# Mutations in a minibinder against Halomonas DNA polymerase IV

The starting design was an 89-residue helical minibinder that lay with its first two helices against DNA polymerase IV from Halomonas.

Target sequence (possibly a single domain): MIGLVDCNNFYVSCERAFQPRLEGVPVGVMSNNDGCVIARSNELKSLGVAMGTPVFELRPLLRQRRIELLSSNYELYGDMSSRVQQVLEEFSAGVEPYSIDEMFVRFDGFTPEQMHDHAQELFTKVRRFTHIPVSVGIAPTRTLALSVETQT

Starting design: SAERERRRGEDMLEFLLHDMRKLLGLMEIVRDKVKDPKERKKRLEGLKRVYKRLMKEFKKAKKANPELAKEVEKKAKKFKKLAKEIEAQ

Computed backbone of the complex, before any changes:
Amino acid sequence: MIGLVDCNNFYVSCERAFQPRLEGVPVGVMSNNDGCVIARSNELKSLGVAMGTPVFELRPLLRQRRIELLSSNYELYGDMSSRVQQVLEEFSAGVEPYSIDEMFVRFDGFTPEQMHDHAQELFTKVRRFTHIPVSVGIAPTRTLALSVETQT
Amino acid sequence: SAERERRRGEDMLEFLLHDMRKLLGLMEIVRDKVKDPKERKKRLEGLKRVYKRLMKEFKKAKKANPELAKEVEKKAKKFKKLAKEIEAQ
């Protein structure tokens, strides 16, 4: 069995890891130099802010609501991706990165209960050591694990 | 150093692959799930803005790793195809 570890709302989660005040706040990550929305917290999605919304269209909403707009920080995201991978490698076998926020892990020889318990352990350890929430999807093959619908 | 600069460019190409993959997923949702023509046009305009910003960053980084750059170009071709499909609806 293969596990796909997916970092939830990765760019936003990286920003929140070092700024706890951002928890529960609508957060947008913007492309550099007065760009457009490239990542959204769930709170920002709930306000109806679409991907690609330019900063100037957000100004009326900013006057009404507390919203945090952050420039993208790819150095931070790369560092955090490496930390997540490092944690996974300490607690799981066969870690292979697929992208900056997705990593395959192996569940060889696990019963269904052991797979559930190990997935919970990975969530706990990654969250504890990096502050990044993850989801773990288990499937017989990499192709099936990748079939999870993308919502970002 | 030259090695550190090349590694930064490769990291950026990997970020662009991630962002392009997410962008293509959103394009497929617009094509398949957004039925209102006005809403489809609005969503496509936003996704095109993201695409343009990603391609600007790609031009800066593409020489760092030709194999990763080819993968970004494949995704860019798919983006253009999906955009045409959405516009034809």

Helix 1 supplied most of the interface. Its Phe15 rested on target Tyr74, Tyr77, Gly78 and Ile100, His18 and Asp19 met target Tyr11, Arg21 paired with target Glu102, and Leu26 touched target Met51. From helix 2, Arg49 reached target Gly52 and Pro54, and Arg53 lay against target Ser31.

All structures were modeled, so every effect on binding is a prediction, not a measurement.

## Variant 1

R21E and L26Y, both in helix 1, left predicted affinity essentially unchanged. Reversing the charge at position 21 removed the salt bridge to target Glu102, while Tyr26 lay on target Met51 as leucine had. The contacts did not explain why losing the bridge carried no net cost. The start remained the running best.

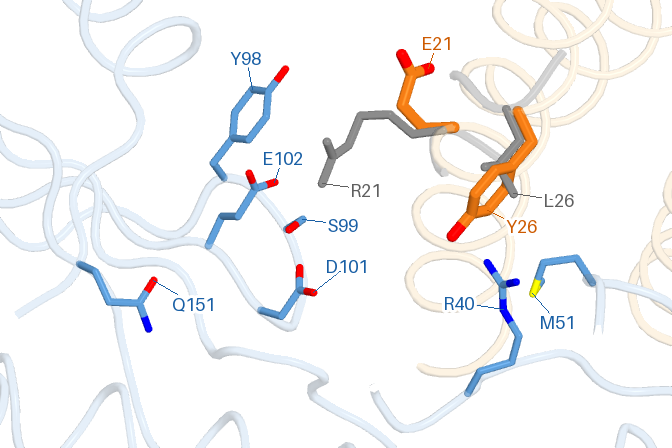
R21E and L26Y near target Arg40, Met51 and Glu102, with old side chains in gray, new ones in orange and target residues in blue. Each close-up shows one of several predicted models, with close polar atoms joined by dashes; the discussion ignores those that don't recur across predictions.

## Variant 2

With K22M in helix 1 and R43I in helix 2, the design was predicted to bind far worse. Lys22 had only grazed target Asp101 and Thr152, and Arg43 had no stable partner. The variant could not be placed reliably, leaving the cause uncertain, though losing positive charge near an acidic residue may have mattered.

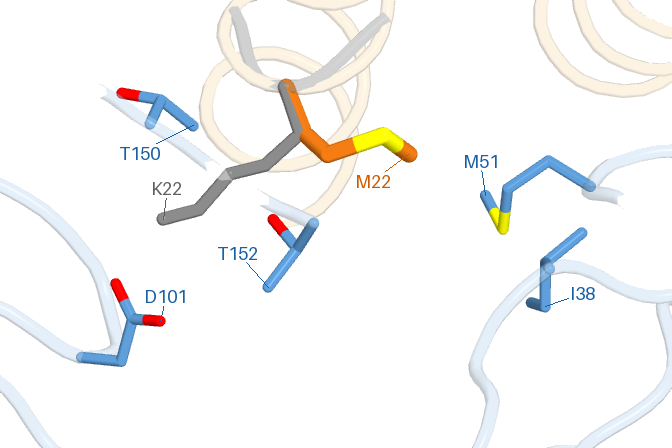
K22M, overlaid on the earlier design's pose, near target Met51, Asp101 and Thr152.

## Variant 3

The helix 1 mutations L17I and L26E were predicted to boost binding greatly. Glu26 kept the contact with target Met51 and added a salt bridge to target Arg40, while neither residue at position 17 steadily engaged the target. Elsewhere, binder Leu23, Arg43 and Arg53 gained target Met51, Ala50 and Asp34, respectively, and binder Met12 left target Tyr74.

The charge pair at position 26 was a plausible cause, although neither mutation was tested alone. Both were carried forward in the new running best.

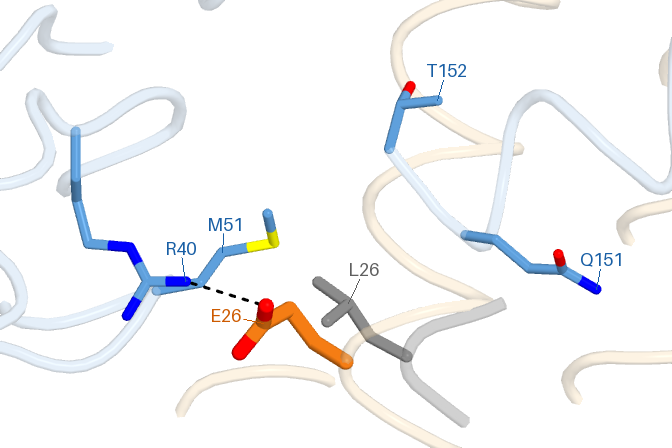
L26E beside target Arg40 and Met51.

## Variant 4

Predicted affinity was much lower with F15A in helix 1 and R49L in helix 2. Alanine retained target Tyr74 but no longer reached Tyr77, Gly78 or Ile100, probably leaving a hydrophobic patch uncovered. Leu49 kept target Cys36 but lost Pro54 and the hydrogen bond to the Gly52 backbone. Either mutation could have been responsible.

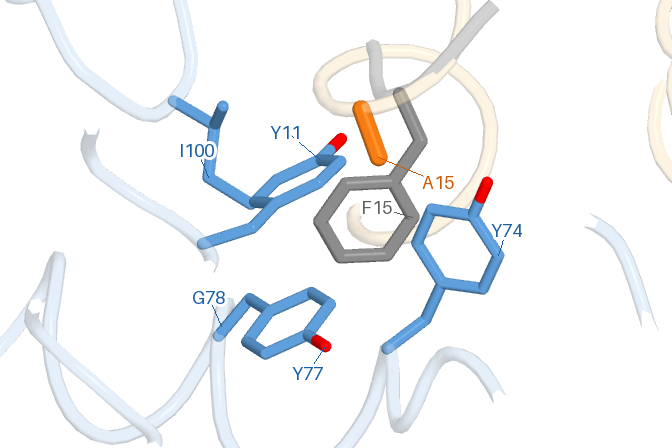
F15A among target Tyr74, Tyr77, Gly78 and Ile100.

## Variant 5

The predicted effect of F15R, with R43P and R53N in helix 2, was neutral, so the running best stood. Arg15 touched only target Tyr74, Pro43 lost target Ala50, and Asn53 traded contacts with target Ser31 and a salt bridge to Asp34 for a hydrogen bond to Asp34. Binder Glu14 and Ile17 newly engaged target Tyr98 through Ile100, which may have offset these losses.

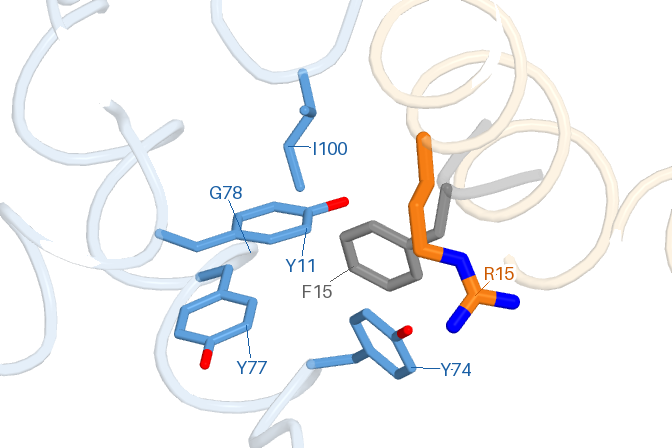
F15R with target Tyr74, Tyr77 and Ile100.

## Variant 6

Together, D19R, K22I and R53Y were predicted to diminish binding sharply. Arg19 exchanged hydrogen bonds with target Tyr11 and Tyr74 for one to the Ile38 backbone, and Ile22 lost lysine's faint contact with target Asp101. Tyr53 gained target Ile38 and Tyr74 but gave up the Asp34 salt bridge. Binder His18 also lost its hydrogen bond to target Tyr11, suggesting that the new contacts could not make up for a disturbed polar network.

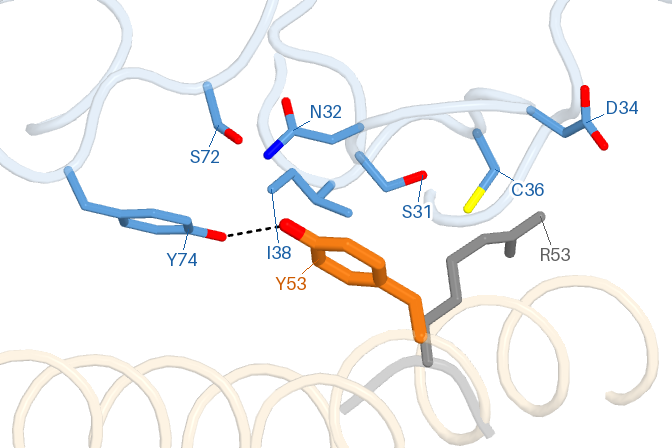
R53Y near target Ser31, Asp34, Ile38 and Tyr74.

## Variant 7

H18K in helix 1, with V50L and L54A in helix 2, had a strongly negative predicted effect. Lys18 formed a salt bridge with target Asp101 but lacked histidine's hydrogen bond to target Tyr11. Leu50 pressed on target Met51 and Gly52 while binder Leu23 and Leu47 lost that methionine, possibly through crowding. Position 54 had no lasting target contact before or after.

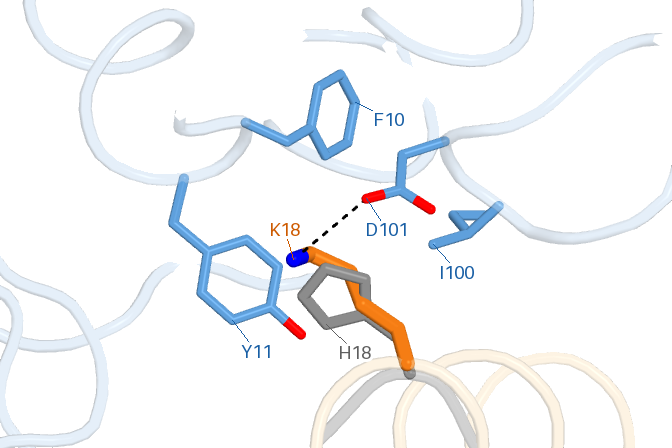
H18K among target Phe10, Tyr11, Ile100 and Asp101.

## Variant 8

The variant carrying E14R, H18F and R53M was predicted to bind worse. Glu14 had brushed target Ile100, and Arg14 found no stable partner here. Phe18 added target Phe10, but its nonpolar ring could not keep the hydrogen bonds to target Tyr11 and Asp101. Met53 still lay on target Ser31, without arginine's hydrogen bond or its salt bridge to target Asp34. The polar losses may have outweighed the added packing.

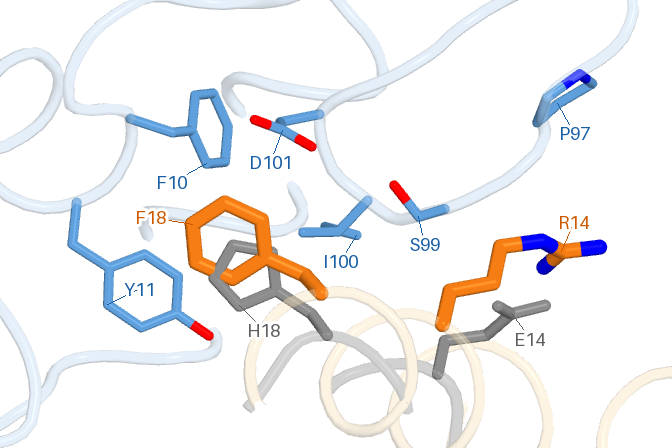
H18F and E14R near target Phe10, Tyr11, Ser99, Ile100 and Asp101.

## Variant 9

With F15D, L47G and V72I, one in each helix, predicted affinity was far lower. No dependable binding mode emerged. Aspartate would put a charge where Phe15 had covered a hydrophobic patch, and glycine would remove the side chain resting on target Met51 and perhaps loosen helix 2. Binder Val72 had made no steady contact with the target.

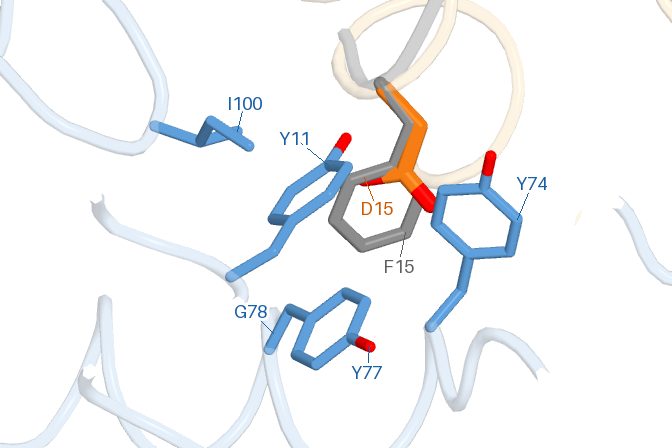
F15D, overlaid on the earlier design's pose, near target Tyr74, Tyr77 and Ile100.

## Variant 10

Combining D11K, E14R and R53M gave higher predicted affinity. Arg14 now lay along target Pro97, Ser99 and Ile100 and hydrogen-bonded to the backbone of Pro97 and Tyr98, while its own backbone bonded to that of Ile100. Binder Ile17 settled on target Tyr98 and Ser99. Lys11 only skimmed target Ile100, Met53 kept just target Ser31, and binder His18 lost its hydrogen bond to target Asp101.

The grip on this target strand probably helped, but context mattered, since variant 8 also contained E14R and R53M. All three mutations passed into the running best.

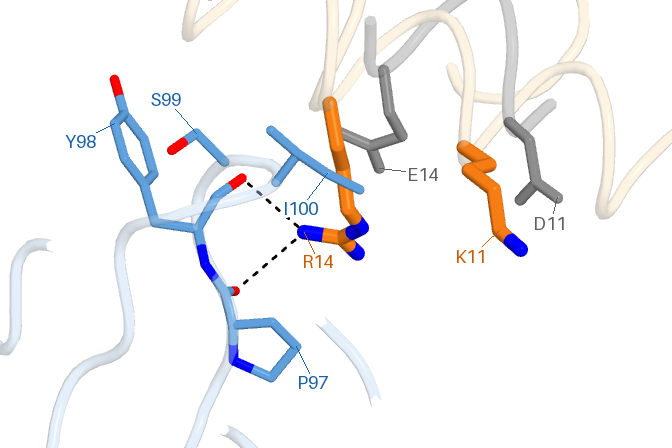
E14R and D11K beside target Pro97, Tyr98, Ser99 and Ile100.

## Variant 11

I17Y, G46Y and E71L were predicted to diminish binding severely. Ile17 and, from helix 3, Glu71 had both touched target Tyr98, the latter with a hydrogen bond that a leucine side chain cannot make. Gly46 in helix 2 had sat close to target Met51 and Gly52. The tyrosines may have been too bulky, but the variant's placement was too uncertain to tell.

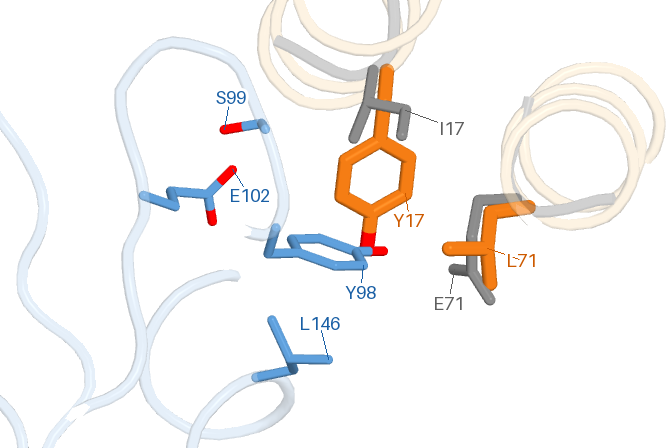
I17Y and E71L, overlaid on the earlier design's pose, near target Tyr98, Ser99 and Leu146.

## Variant 12

The predicted effect of F15Y, R49K and M53S was negative. Tyr15 hydrogen-bonded to the backbone of target Tyr74 and Gly78 but lost packing against Tyr11 and Tyr77. Lys49 let go of target Cys36, Gly52 and Pro54, and Ser53 swapped target Ser31 for a hydrogen bond to Asn33. The new hydrogen bonds apparently did not repay the lost contacts.

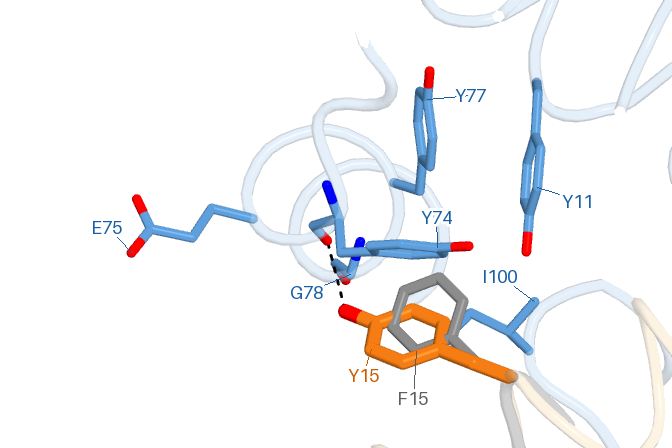
F15Y among target Tyr11, Tyr74, Tyr77 and Gly78.

## Variant 13

Predicted affinity was lower with H18F and R21G. Phe18 again gained target Phe10 and lost the hydrogen bond to Tyr11. Gly21 gave up arginine's salt bridges with target Asp6, Asp101, Glu102 and Glu149. Either loss could have contributed, although variant 1 had tolerated replacing Arg21 when it reached only target Glu102.

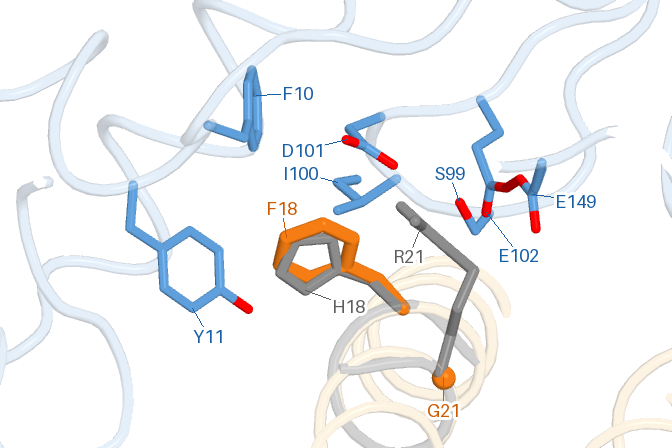
H18F and R21G near target Tyr11, Asp101, Glu102 and Glu149.

## Variant 14

With R14Q and E71W, the design was predicted to bind worse. The shorter Gln14 retained target Ser99 and Ile100 but lost the hydrogen bonds to the Pro97 and Tyr98 backbone. Trp71 lay against target Tyr98 and Leu146 without glutamate's hydrogen bond. Both mutations thus removed polar links to the same strand, a likely reason for the decline.

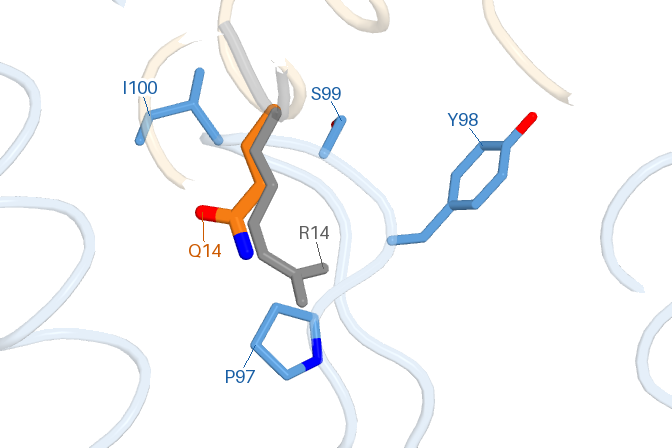
R14Q beside target Pro97, Tyr98, Ser99 and Ile100.

## Variant 15

D19V and E28Y in helix 1, with K75F in helix 3, had a large negative predicted effect. Val19 touched target Tyr11 and Ile38 but lacked aspartate's hydrogen bond to Tyr11. Positions 28 and 75 lost their marginal contacts with target Thr150 and Tyr98. The binder also shifted: Arg8 and Lys11 paired with target Glu75 and Asp79, while Arg14 left target Pro97 and Tyr98. Asp19 may therefore have helped hold helix 1 in register.

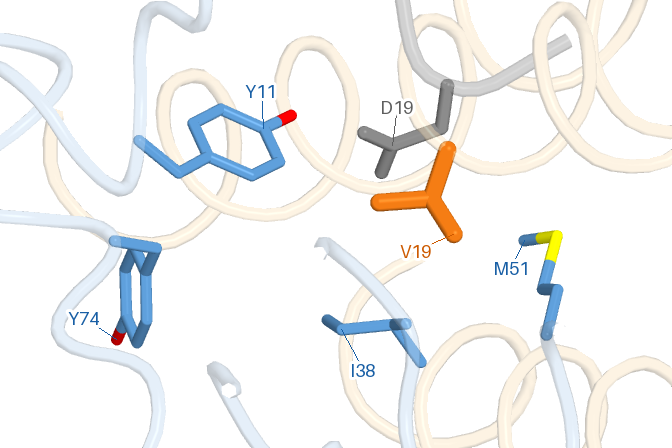
D19V near target Tyr11, Ile38 and Tyr74.

## The best design and what the target favors

Variant 10 was the overall best and was predicted to bind far better than the start. It carried D11K, E14R, L17I, L26E and R53M.

Final design: SAERERRRGEKMLRFLIHDMRKLLGEMEIVRDKVKDPKERKKRLEGLKRVYKMLMKEFKKAKKANPELAKEVEKKAKKFKKLAKEIEAQ

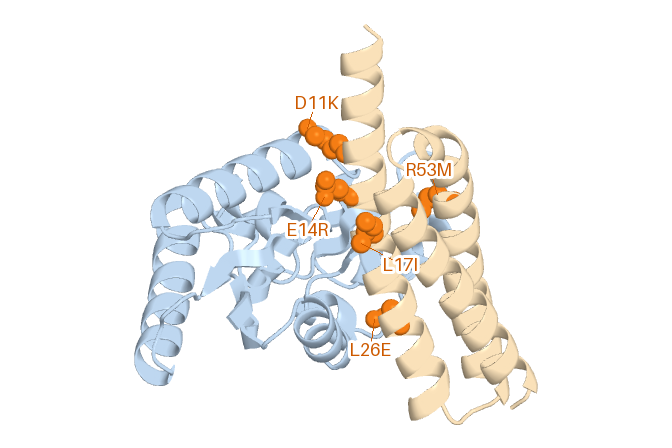
The whole final complex, with the target in pale blue, the binder in pale orange and side chains that differ from the start as orange spheres.

The predictions favored an interface carried by helix 1. At its center, Phe15 covered the target's tyrosine-rich patch, while His18 and Asp19 offered hydrogen bonds to target Tyr11. A long hydrogen-bond donor, Arg14, held the target strand around Tyr98, supported by aliphatic Ile17 and polar Glu71. Complementary charges flanked this center, with Arg21 facing the target's acidic cluster and Glu26 facing target Arg40. Binder Leu23 and Leu47 gave nonpolar cover to target Met51, and Arg49 reached the target Gly52 backbone.

The predictions disfavored variants that replaced His18 or Asp19, placed small or acidic residues at position 15, shortened Arg49, made position 22 hydrophobic, or added bulk at positions 17 and 46. Because mutations always came in groups, each preference remains an inference.